# Mutations in a nanobody directed at a bacterial transposase

The target is a bacterial transposase, or possibly one domain of it: MKRKARKSSGKQKVSAMLLKVAAGYIDLGKTKEQRENYLRSACSAWNIACLPRPKREPAIRQYLKQFQTINQADESDCRGFEEDLRKLIEQKDKLYPNVDIPIIGSQIKITDGREQYIVISARTKKIPAE

The starting nanobody, numbered sequentially rather than by an antibody scheme, is: DVQLQESGGGLVQAGGSLRLSCAASGSLPSMNVVGWWRQAPGKEREFVARIIGHFYTNLADSVKGRFTISIDSAENTLALQMNRLKPEDTAVYYCFAKRGVQYWGQGTQVTVSS

Predicted structure:
Amino acid sequence: MKRKARKSSGKQKVSAMLLKVAAGYIDLGKTKEQRENYLRSACSAWNIACLPRPKREPAIRQYLKQFQTINQADESDCRGFEEDLRKLIEQKDKLYPNVDIPIIGSQIKITDGREQYIVISARTKKIPAE
Amino acid sequence: DVQLQESGGGLVQAGGSLRLSCAASGSLPSMNVVGWWRQAPGKEREFVARIIGHFYTNLADSVKGRFTISIDSAENTLALQMNRLKPEDTAVYYCFAKRGVQYWGQGTQVTVSS
Repeated sequence: MKRKARKSSGKQKVSAMLLKVAAGYIDLGKTKEQRENYLRSACSAWNIACLPRPKREPAIRQYLKQFQTINQADESDCRGFEEDLRKLIEQKDKLYPNVDIPIIGSQIKITDGREQYIVISARTKKIPAE
Repeated sequence: DVQLQESGGGLVQAGGSLRLSCAASGSLPSMNVVGWWRQAPGKEREFVARIIGHFYTNLADSVKGRFTISIDSAENTLALQMNRLKPEDTAVYYCFAKRGVQYWGQGTQVTVSS
């Protein structure tokens, strides 16, 4: 059994798995606030990938509509965002096809001048519809 | 009403770099979508780069890895850094901002030779 290093003796943490899926995407943010926004959308992609396959497309459409509404952007403005969301979902399926643990909270914490990515997972809880 | 003014265009050799700047008369941080489009002679205007919601950056596949878009909120300017330029990047480049209503600059010519 492989152990992921952090002061626990447990399984690989969801935060470490999320970063394996999405660190390149999150690093597109130049400020902490921007990276937190990228992190939130990466968590949404992760949660959509935790849904049963027939529920994914409706969830993607709903999330994109919320993004359009919040940003007063039309569908063509958001085409690249949709592509990135779908790539993240695909990458989660590729790397962690059997991990269906939804994320219910996230933040970036600065410790010793270094960013730490903290997620709150819903181990054993129902997967939320997002 | 927002007025946009591009600068930084010019003639450059293939492989070179240019930095375009767009000054705005209104607050760019108040715009939900900002970006750059370009139009080559005889072609339709095409998307180059945008920032949505002050964080999400999206670039056209043809410029990914070569171009970088950024906002300087203190100077109220939008920038496009263009590296490793190719002749096919030759176009008039337009600054764009949107908050319901769309605002366009008049364009700046970029010409990449040989």

All structures and effects described here are computed predictions, plausible but not verified by measurement.

Mutant 1. Aspartate replaces Phe55 in the nanobody's CDR2, where the ring lies against target Gln34, Asn37, Tyr38 and Phe67 and the backbone hydrogen-bonds to Tyr38. The mutant scores far below its parent, the starting design. No reliable complex emerges, probably because a small, charged group cannot fill a partly aromatic site.

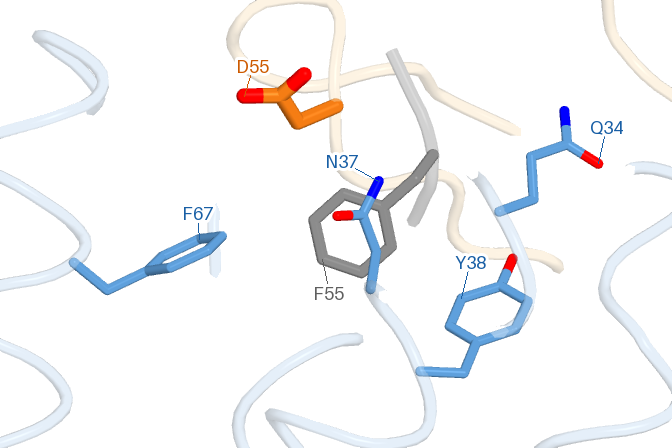
Aspartate in place of Phe55 near target Gln34, Asn37, Tyr38 and Phe67, with the old side chain gray, the new one orange and target residues blue. Dashes in these pictures mark polar contacts in a single prediction; the discussion ignores those that don't recur across predictions.

Mutant 2. Lysine stands in place of His54 and isoleucine in place of Thr57, CDR2 residues whose backbones hydrogen-bond to target Gln34 and Tyr38, respectively. The pair ranks lower than the parent. Ile57 keeps its bond, but Lys54 makes no lasting contact. Binder Phe55 and Tyr56 gain some packing, while contacts with target Asn71, Ala73 and Asp77 are lost, suggesting a shifted fit.

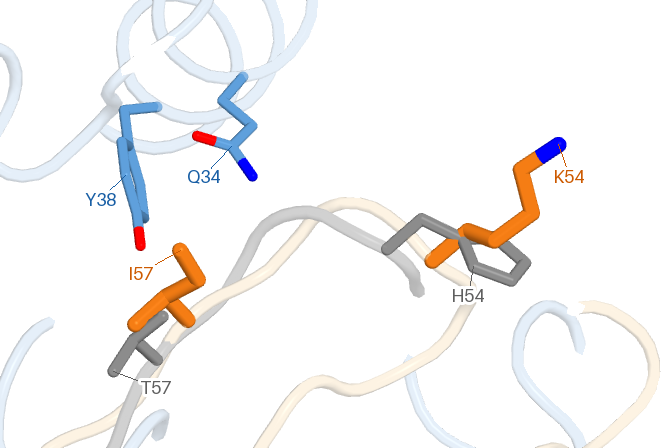
Lysine in place of His54 and isoleucine in place of Thr57, with target Gln34 and Tyr38.

Mutant 3. Isoleucine alone replaces Thr57, the backbone partner of target Tyr38. This is predicted to be severely damaging. The model finds no dependable binding position, so Lys54 need not be the cause of the previous loss. The contacts do not explain why the single mutation fares worse than the pair.

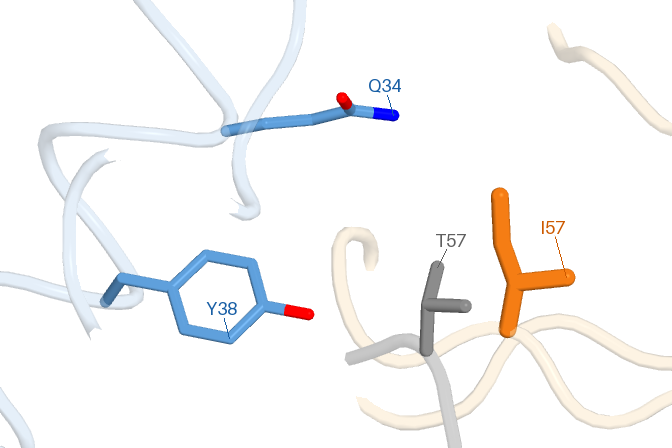
Isoleucine in place of Thr57, with target Gln34 and Tyr38.

Mutant 4. Tryptophan takes the place of Phe55, which rests on target Gln34, Asn37, Tyr38 and Phe67. The mutant scores far above the parent and becomes the new parent. Trp55 keeps the same partners and the backbone bond to Tyr38, and binder Tyr56 now reaches target Phe67. The larger ring probably fills the space between these helical residues more completely.

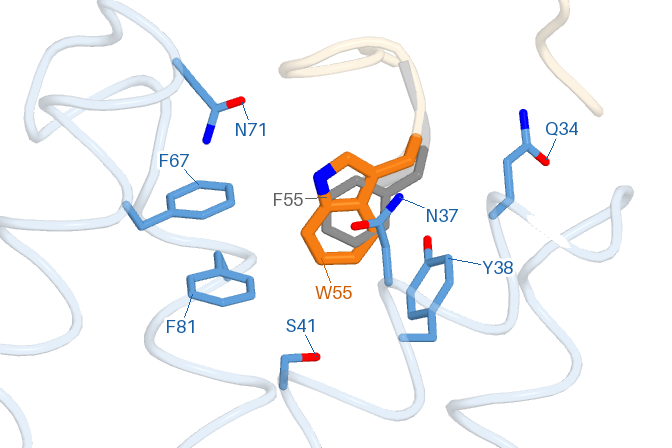
Tryptophan in place of Phe55, with target residues including Gln34, Asn37, Tyr38 and Phe67.

Mutant 5. Arginine replaces Ile52 and asparagine replaces Tyr56, both in CDR2. Ile52 contacts target Phe67, Asn71, Asp77 and Cys78. Tyr56 lies against target Tyr38, Phe67, Gly80 and Phe81, and hydrogen-bonds to Asp84 and the backbone of Gly80 and Phe81. The combination ranks much lower. Its placement is uncertain, plausibly because both mutations remove nonpolar packing, though their effects cannot be separated.

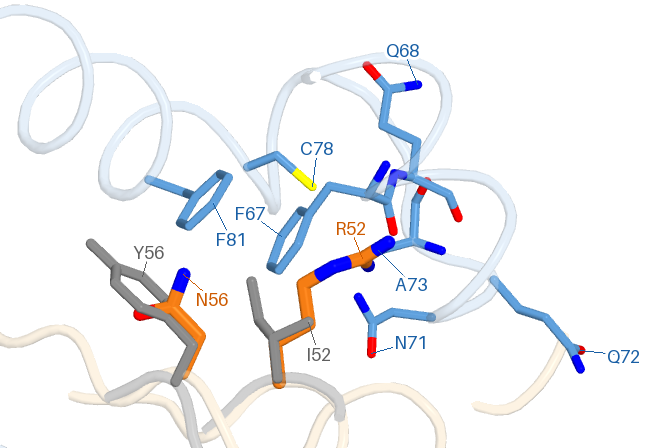
Arginine in place of Ile52 and asparagine in place of Tyr56, overlaid on the parent's pose near target Phe67, Asn71, Cys78 and Phe81.

Mutant 6. Tyrosine is put in place of Arg50, a CDR2 residue that leans on target Asp77. The predicted damage is large. No convincing complex forms, and a likely reason is that this acidic patch suits a flexible, positive side chain better than a rigid, neutral ring.

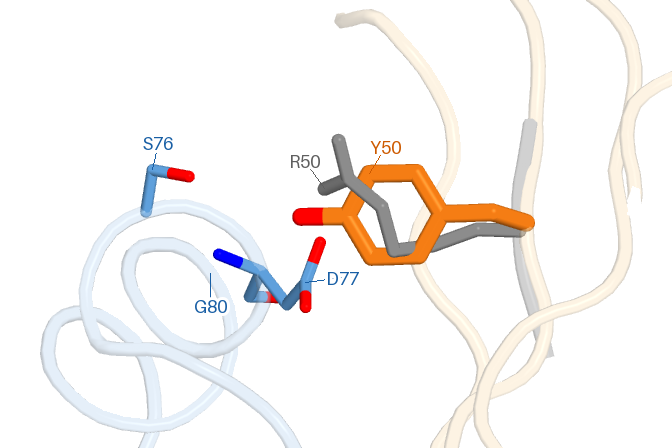
Tyrosine in place of Arg50, overlaid on the parent's pose near target Ser76, Asp77 and Gly80.

Mutant 7. In CDR1, tyrosine replaces Asn32, which touches target Asn71 and Gln72. The mutation is predicted to be tolerated, scoring about level with the parent, which is retained. Tyr32 keeps both contacts and adds a hydrogen bond to Gln72. That bond may be worth little at a position where water could compete for it.

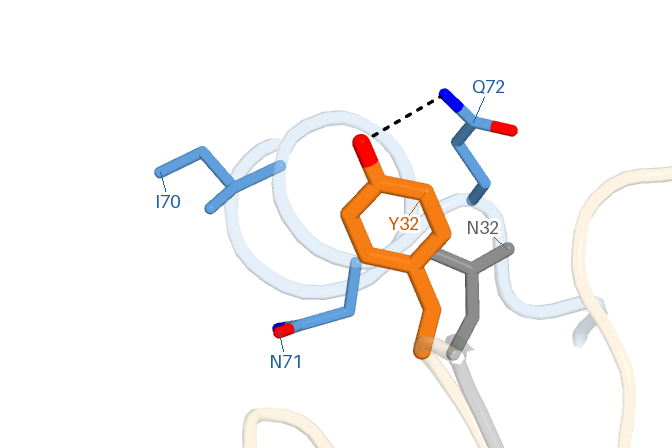
Tyrosine in place of Asn32, with target Ile70, Asn71 and Gln72.

Mutant 8. Methionine replaces Tyr56, whose ring meets target Tyr38, Phe67, Gly80 and Phe81 and which hydrogen-bonds around Gly80, Phe81 and Asp84. The result scores below the parent. Met56 still touches both phenylalanines, and binder Asn58 picks up Gly80, but the hydrogen bonds and the Tyr38 contact are gone. Nonpolar bulk apparently does only part of tyrosine's job.

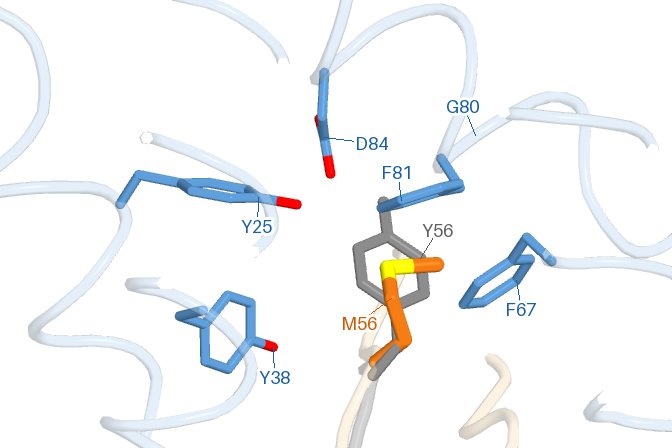
Methionine in place of Tyr56, with target residues including Tyr38, Phe67, Phe81 and Asp84.

Mutant 9. Serine takes the place of Gly53, a CDR2 residue that only grazes target Asn71. This mutant ranks lower. Ser53 contacts Asn71 and hydrogen-bonds to it, while binder Tyr56 loses target Phe67. Even a small side chain may crowd this spot or restrict a loop shape that glycine allows.

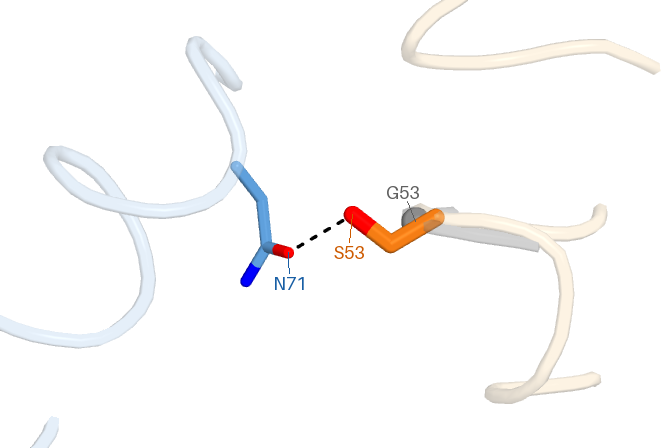
Serine in place of Gly53, with target Asn71.

Mutant 10. Arginine stands in place of Tyr56, which combines aromatic packing with hydrogen bonds to target Gly80, Phe81 and Asp84. The mutation is predicted to be strongly damaging. Arg56 nevertheless forms a salt bridge with Asp84, bonds to the Gly80 backbone and touches Tyr38, Phe67 and Phe81, although the Phe81 backbone bond is lost. Burying a charge among aromatic rings may cost more than the salt bridge returns.

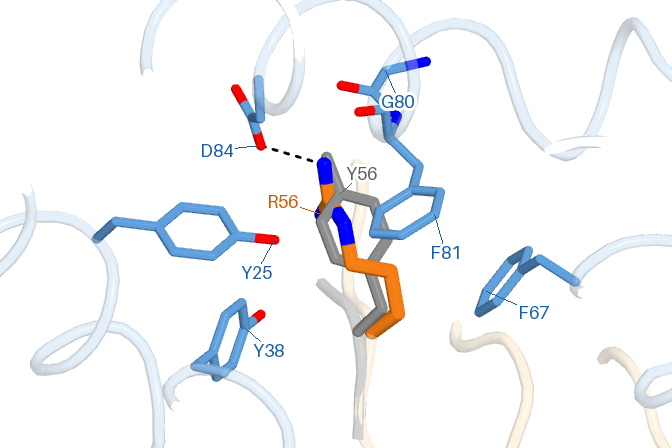
Arginine in place of Tyr56, with target residues including Tyr38, Gly80, Phe81 and Asp84.

Mutant 11. Methionine replaces Ile52, which contacts target Phe67, Asn71, Asp77 and Cys78, and asparagine replaces Lys98 in CDR3, which forms salt bridges with target Asp74 and Asp77. Together they score far below the parent. Met52 keeps only Phe67 and Asp77, and Asn98 scarcely reaches the target. The backbone of binder Gly53 gains a bond to Asn71, while that of His54 loses its bond to Gln34. Poorer packing and lost charge pairing could each contribute.

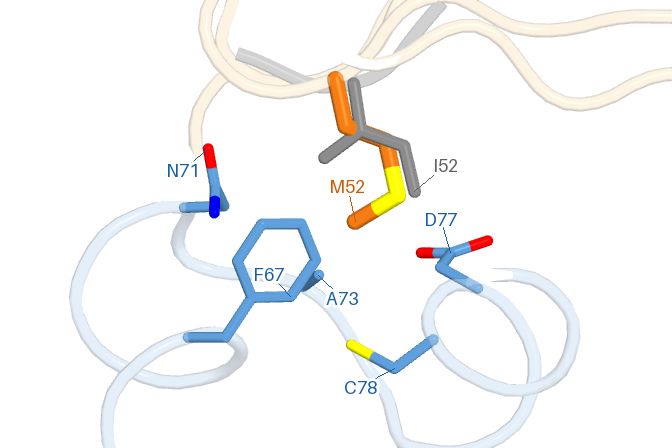
Methionine in place of Ile52, with target Phe67, Asn71, Ala73, Asp77 and Cys78.

Mutant 12. Aspartate is put in place of Ile52, the residue nestled against target Phe67, Asn71, Asp77 and Cys78. The ranking falls sharply. The model cannot place this mutant with confidence, probably because the carboxylate removes hydrophobic contact and brings a like charge near Asp77.

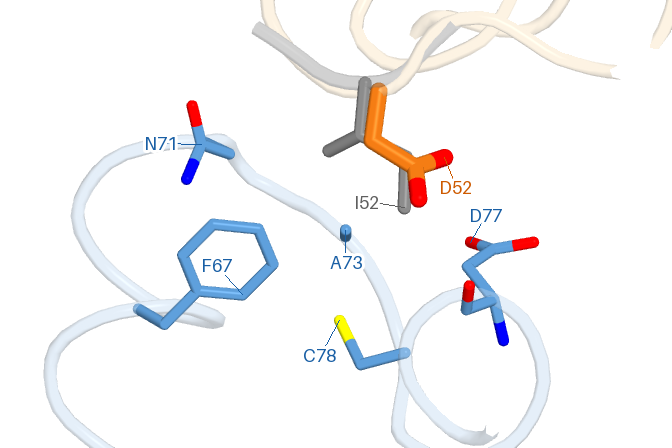
Aspartate in place of Ile52, overlaid on the parent's pose near target Phe67, Asn71, Asp77 and Cys78.

Mutant 13. Aspartate replaces Ser30, a CDR1 residue without a stable target contact, and phenylalanine returns in place of Trp55, against target Gln34, Asn37, Tyr38 and Phe67. The pair is predicted to be damaging. Asp30 remains unengaged and Phe55 keeps the same partners. Binder Gly53 gains a backbone bond to target Asn71, but binder Asn32, His54 and Tyr56 lose Gln72, Gln34 and Phe67, respectively. Given mutant 4, the smaller ring is the likelier cause.

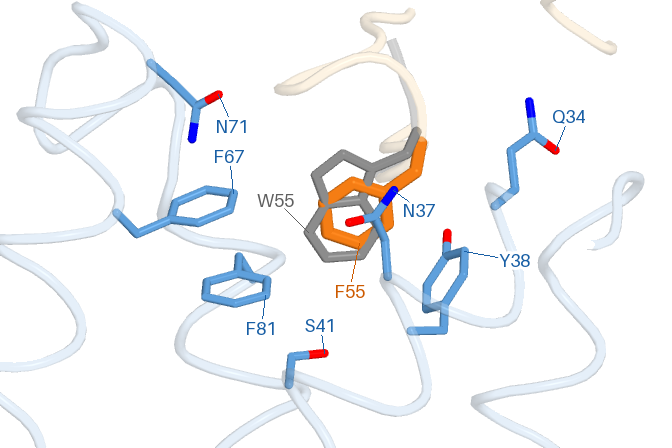
Phenylalanine in place of Trp55, with target residues including Gln34, Asn37, Tyr38 and Phe67.

Mutant 14. Threonine replaces Arg50, beside target Asp77, and tyrosine replaces Trp55, in the site around target Tyr38 and Phe67. This design ranks far lower and has no trustworthy pose. Losing the positive charge may matter, as in mutant 6, but the ring also shrinks, and neither mutation is isolated.

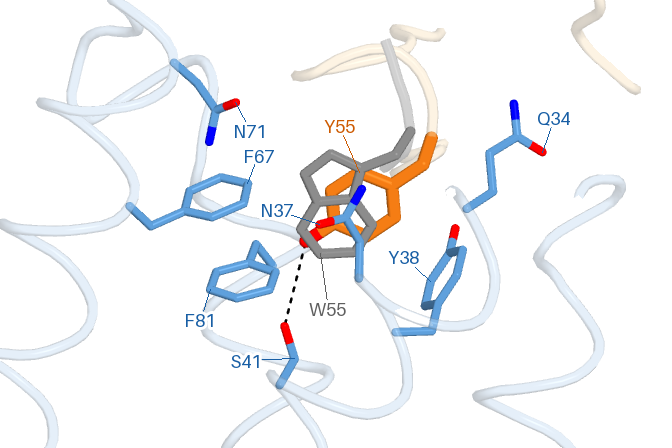
Tyrosine in place of Trp55, with target residues including Asn37, Tyr38, Ser41 and Phe67.

Mutant 15. Lysine takes the place of Ile52 and threonine that of Trp55, residues that both contact target Phe67 and extend toward Asp77 and Tyr38, respectively. The mutant scores well below the parent. Its position on the target is unresolved, presumably because much of the hydrophobic surface of CDR2 is gone.

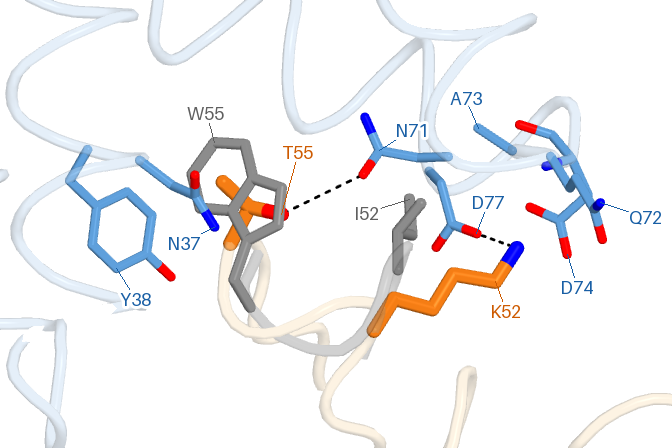
Lysine in place of Ile52 and threonine in place of Trp55, with target residues including Asn37, Tyr38, Asn71 and Asp77.

Mutant 16. Tyrosine replaces Trp55 and valine replaces Tyr56, neighbors that share target Tyr38 and Phe67, with Tyr56 also bonding to Gly80, Phe81 and Asp84. A large loss is predicted. Tyr55 keeps tryptophan's partners and adds a hydrogen bond to target Ser41, whereas Val56 touches only Phe67 and Phe81. Binder Asn58 now reaches Gly80 and bonds to Asp84, but this apparently cannot make up for the reduced aromatic surface and missing bonds.

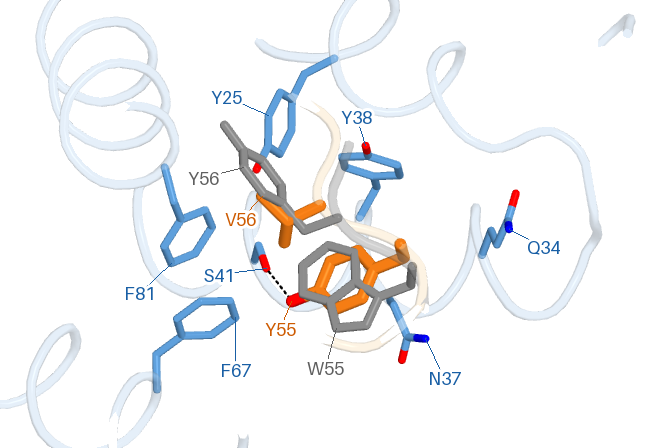
Tyrosine in place of Trp55 and valine in place of Tyr56, with target residues including Tyr38, Ser41, Phe67 and Phe81.

Mutant 17. Glycine replaces Asn32, which touches target Asn71 and Gln72, and leucine replaces Thr57, whose backbone bonds to target Tyr38. The combination is predicted to be advantageous and becomes the parent. Gly32 only brushes Asn71, while Leu57 keeps the backbone bond and reaches target Lys30, perhaps along its nonpolar stem. Binder Lys64 also no longer sits near the like-charged target Lys87. These changes may outweigh the loss of the Trp55 backbone bond and of the contact between Tyr56 and target Phe67. Neither mutation can be credited alone, and the contrast with isoleucine at position 57 is unexplained.

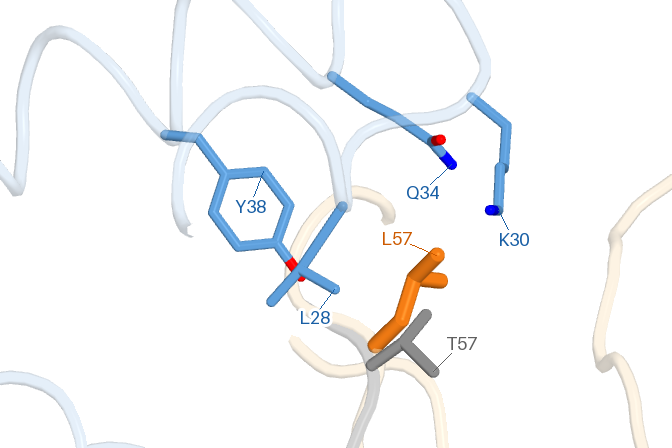
Leucine in place of Thr57, with target Leu28, Lys30, Gln34 and Tyr38.

Mutant 18. Valine is put in place of Gly53, which lies just within reach of target Asn71. It scores far below the parent. No credible complex results. Together with the milder loss for serine, this suggests that the position leaves little room for a side chain.

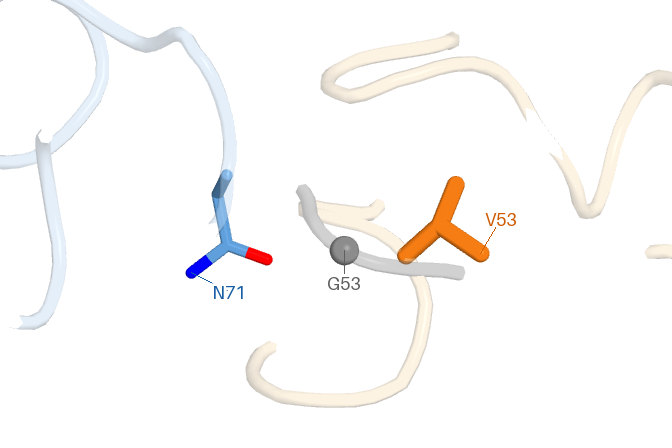
Valine in place of Gly53, with target Asn71.

The best design is mutant 17, which carries glycine in place of Asn32, tryptophan in place of Phe55 and leucine in place of Thr57. It ranks far above the start, and its interface is modelled with confidence.

Its sequence is: DVQLQESGGGLVQAGGSLRLSCAASGSLPSMGVVGWWRQAPGKEREFVARIIGHWYLNLADSVKGRFTISIDSAENTLALQMNRLKPEDTAVYYCFAKRGVQYWGQGTQVTVSS

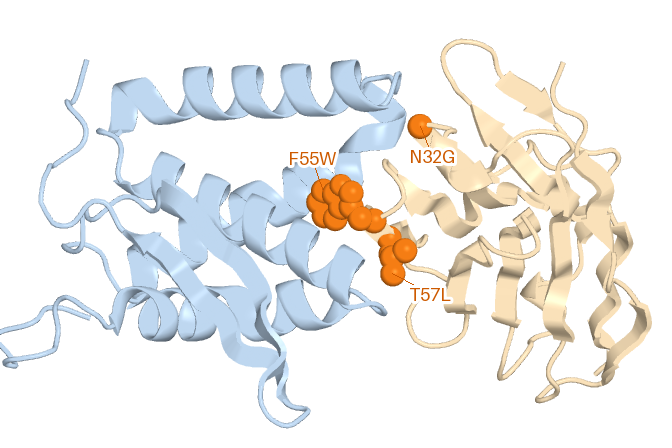
The final complex, with the target pale blue, the binder pale orange and the side chains that differ from the start as orange spheres.

Against this target, the predictions favor an interface built on CDR2. Binder position 55 prefers a large aromatic side chain, with tryptophan the best tried, against target Gln34, Asn37, Tyr38, Phe67 and Phe81. Position 56 prefers tyrosine, which supplies both a ring and hydrogen bonds to target Gly80, Phe81 and Asp84. Position 52 appears to need a compact hydrophobe such as isoleucine, and position 53 glycine. Arg50 and Lys98 suit the acidic patch at target Asp74 and Asp77, although Lys98 is never changed alone. Position 32 appears permissive, and leucine at 57 is favored in combination with Gly32.

The predictions disfavor charged residues at 52, 55 and 56, smaller side chains at 55 and 56, added bulk at 53 and isoleucine at 57. They also show that a new hydrogen bond or salt bridge need not improve a design, particularly when it comes at the expense of close packing.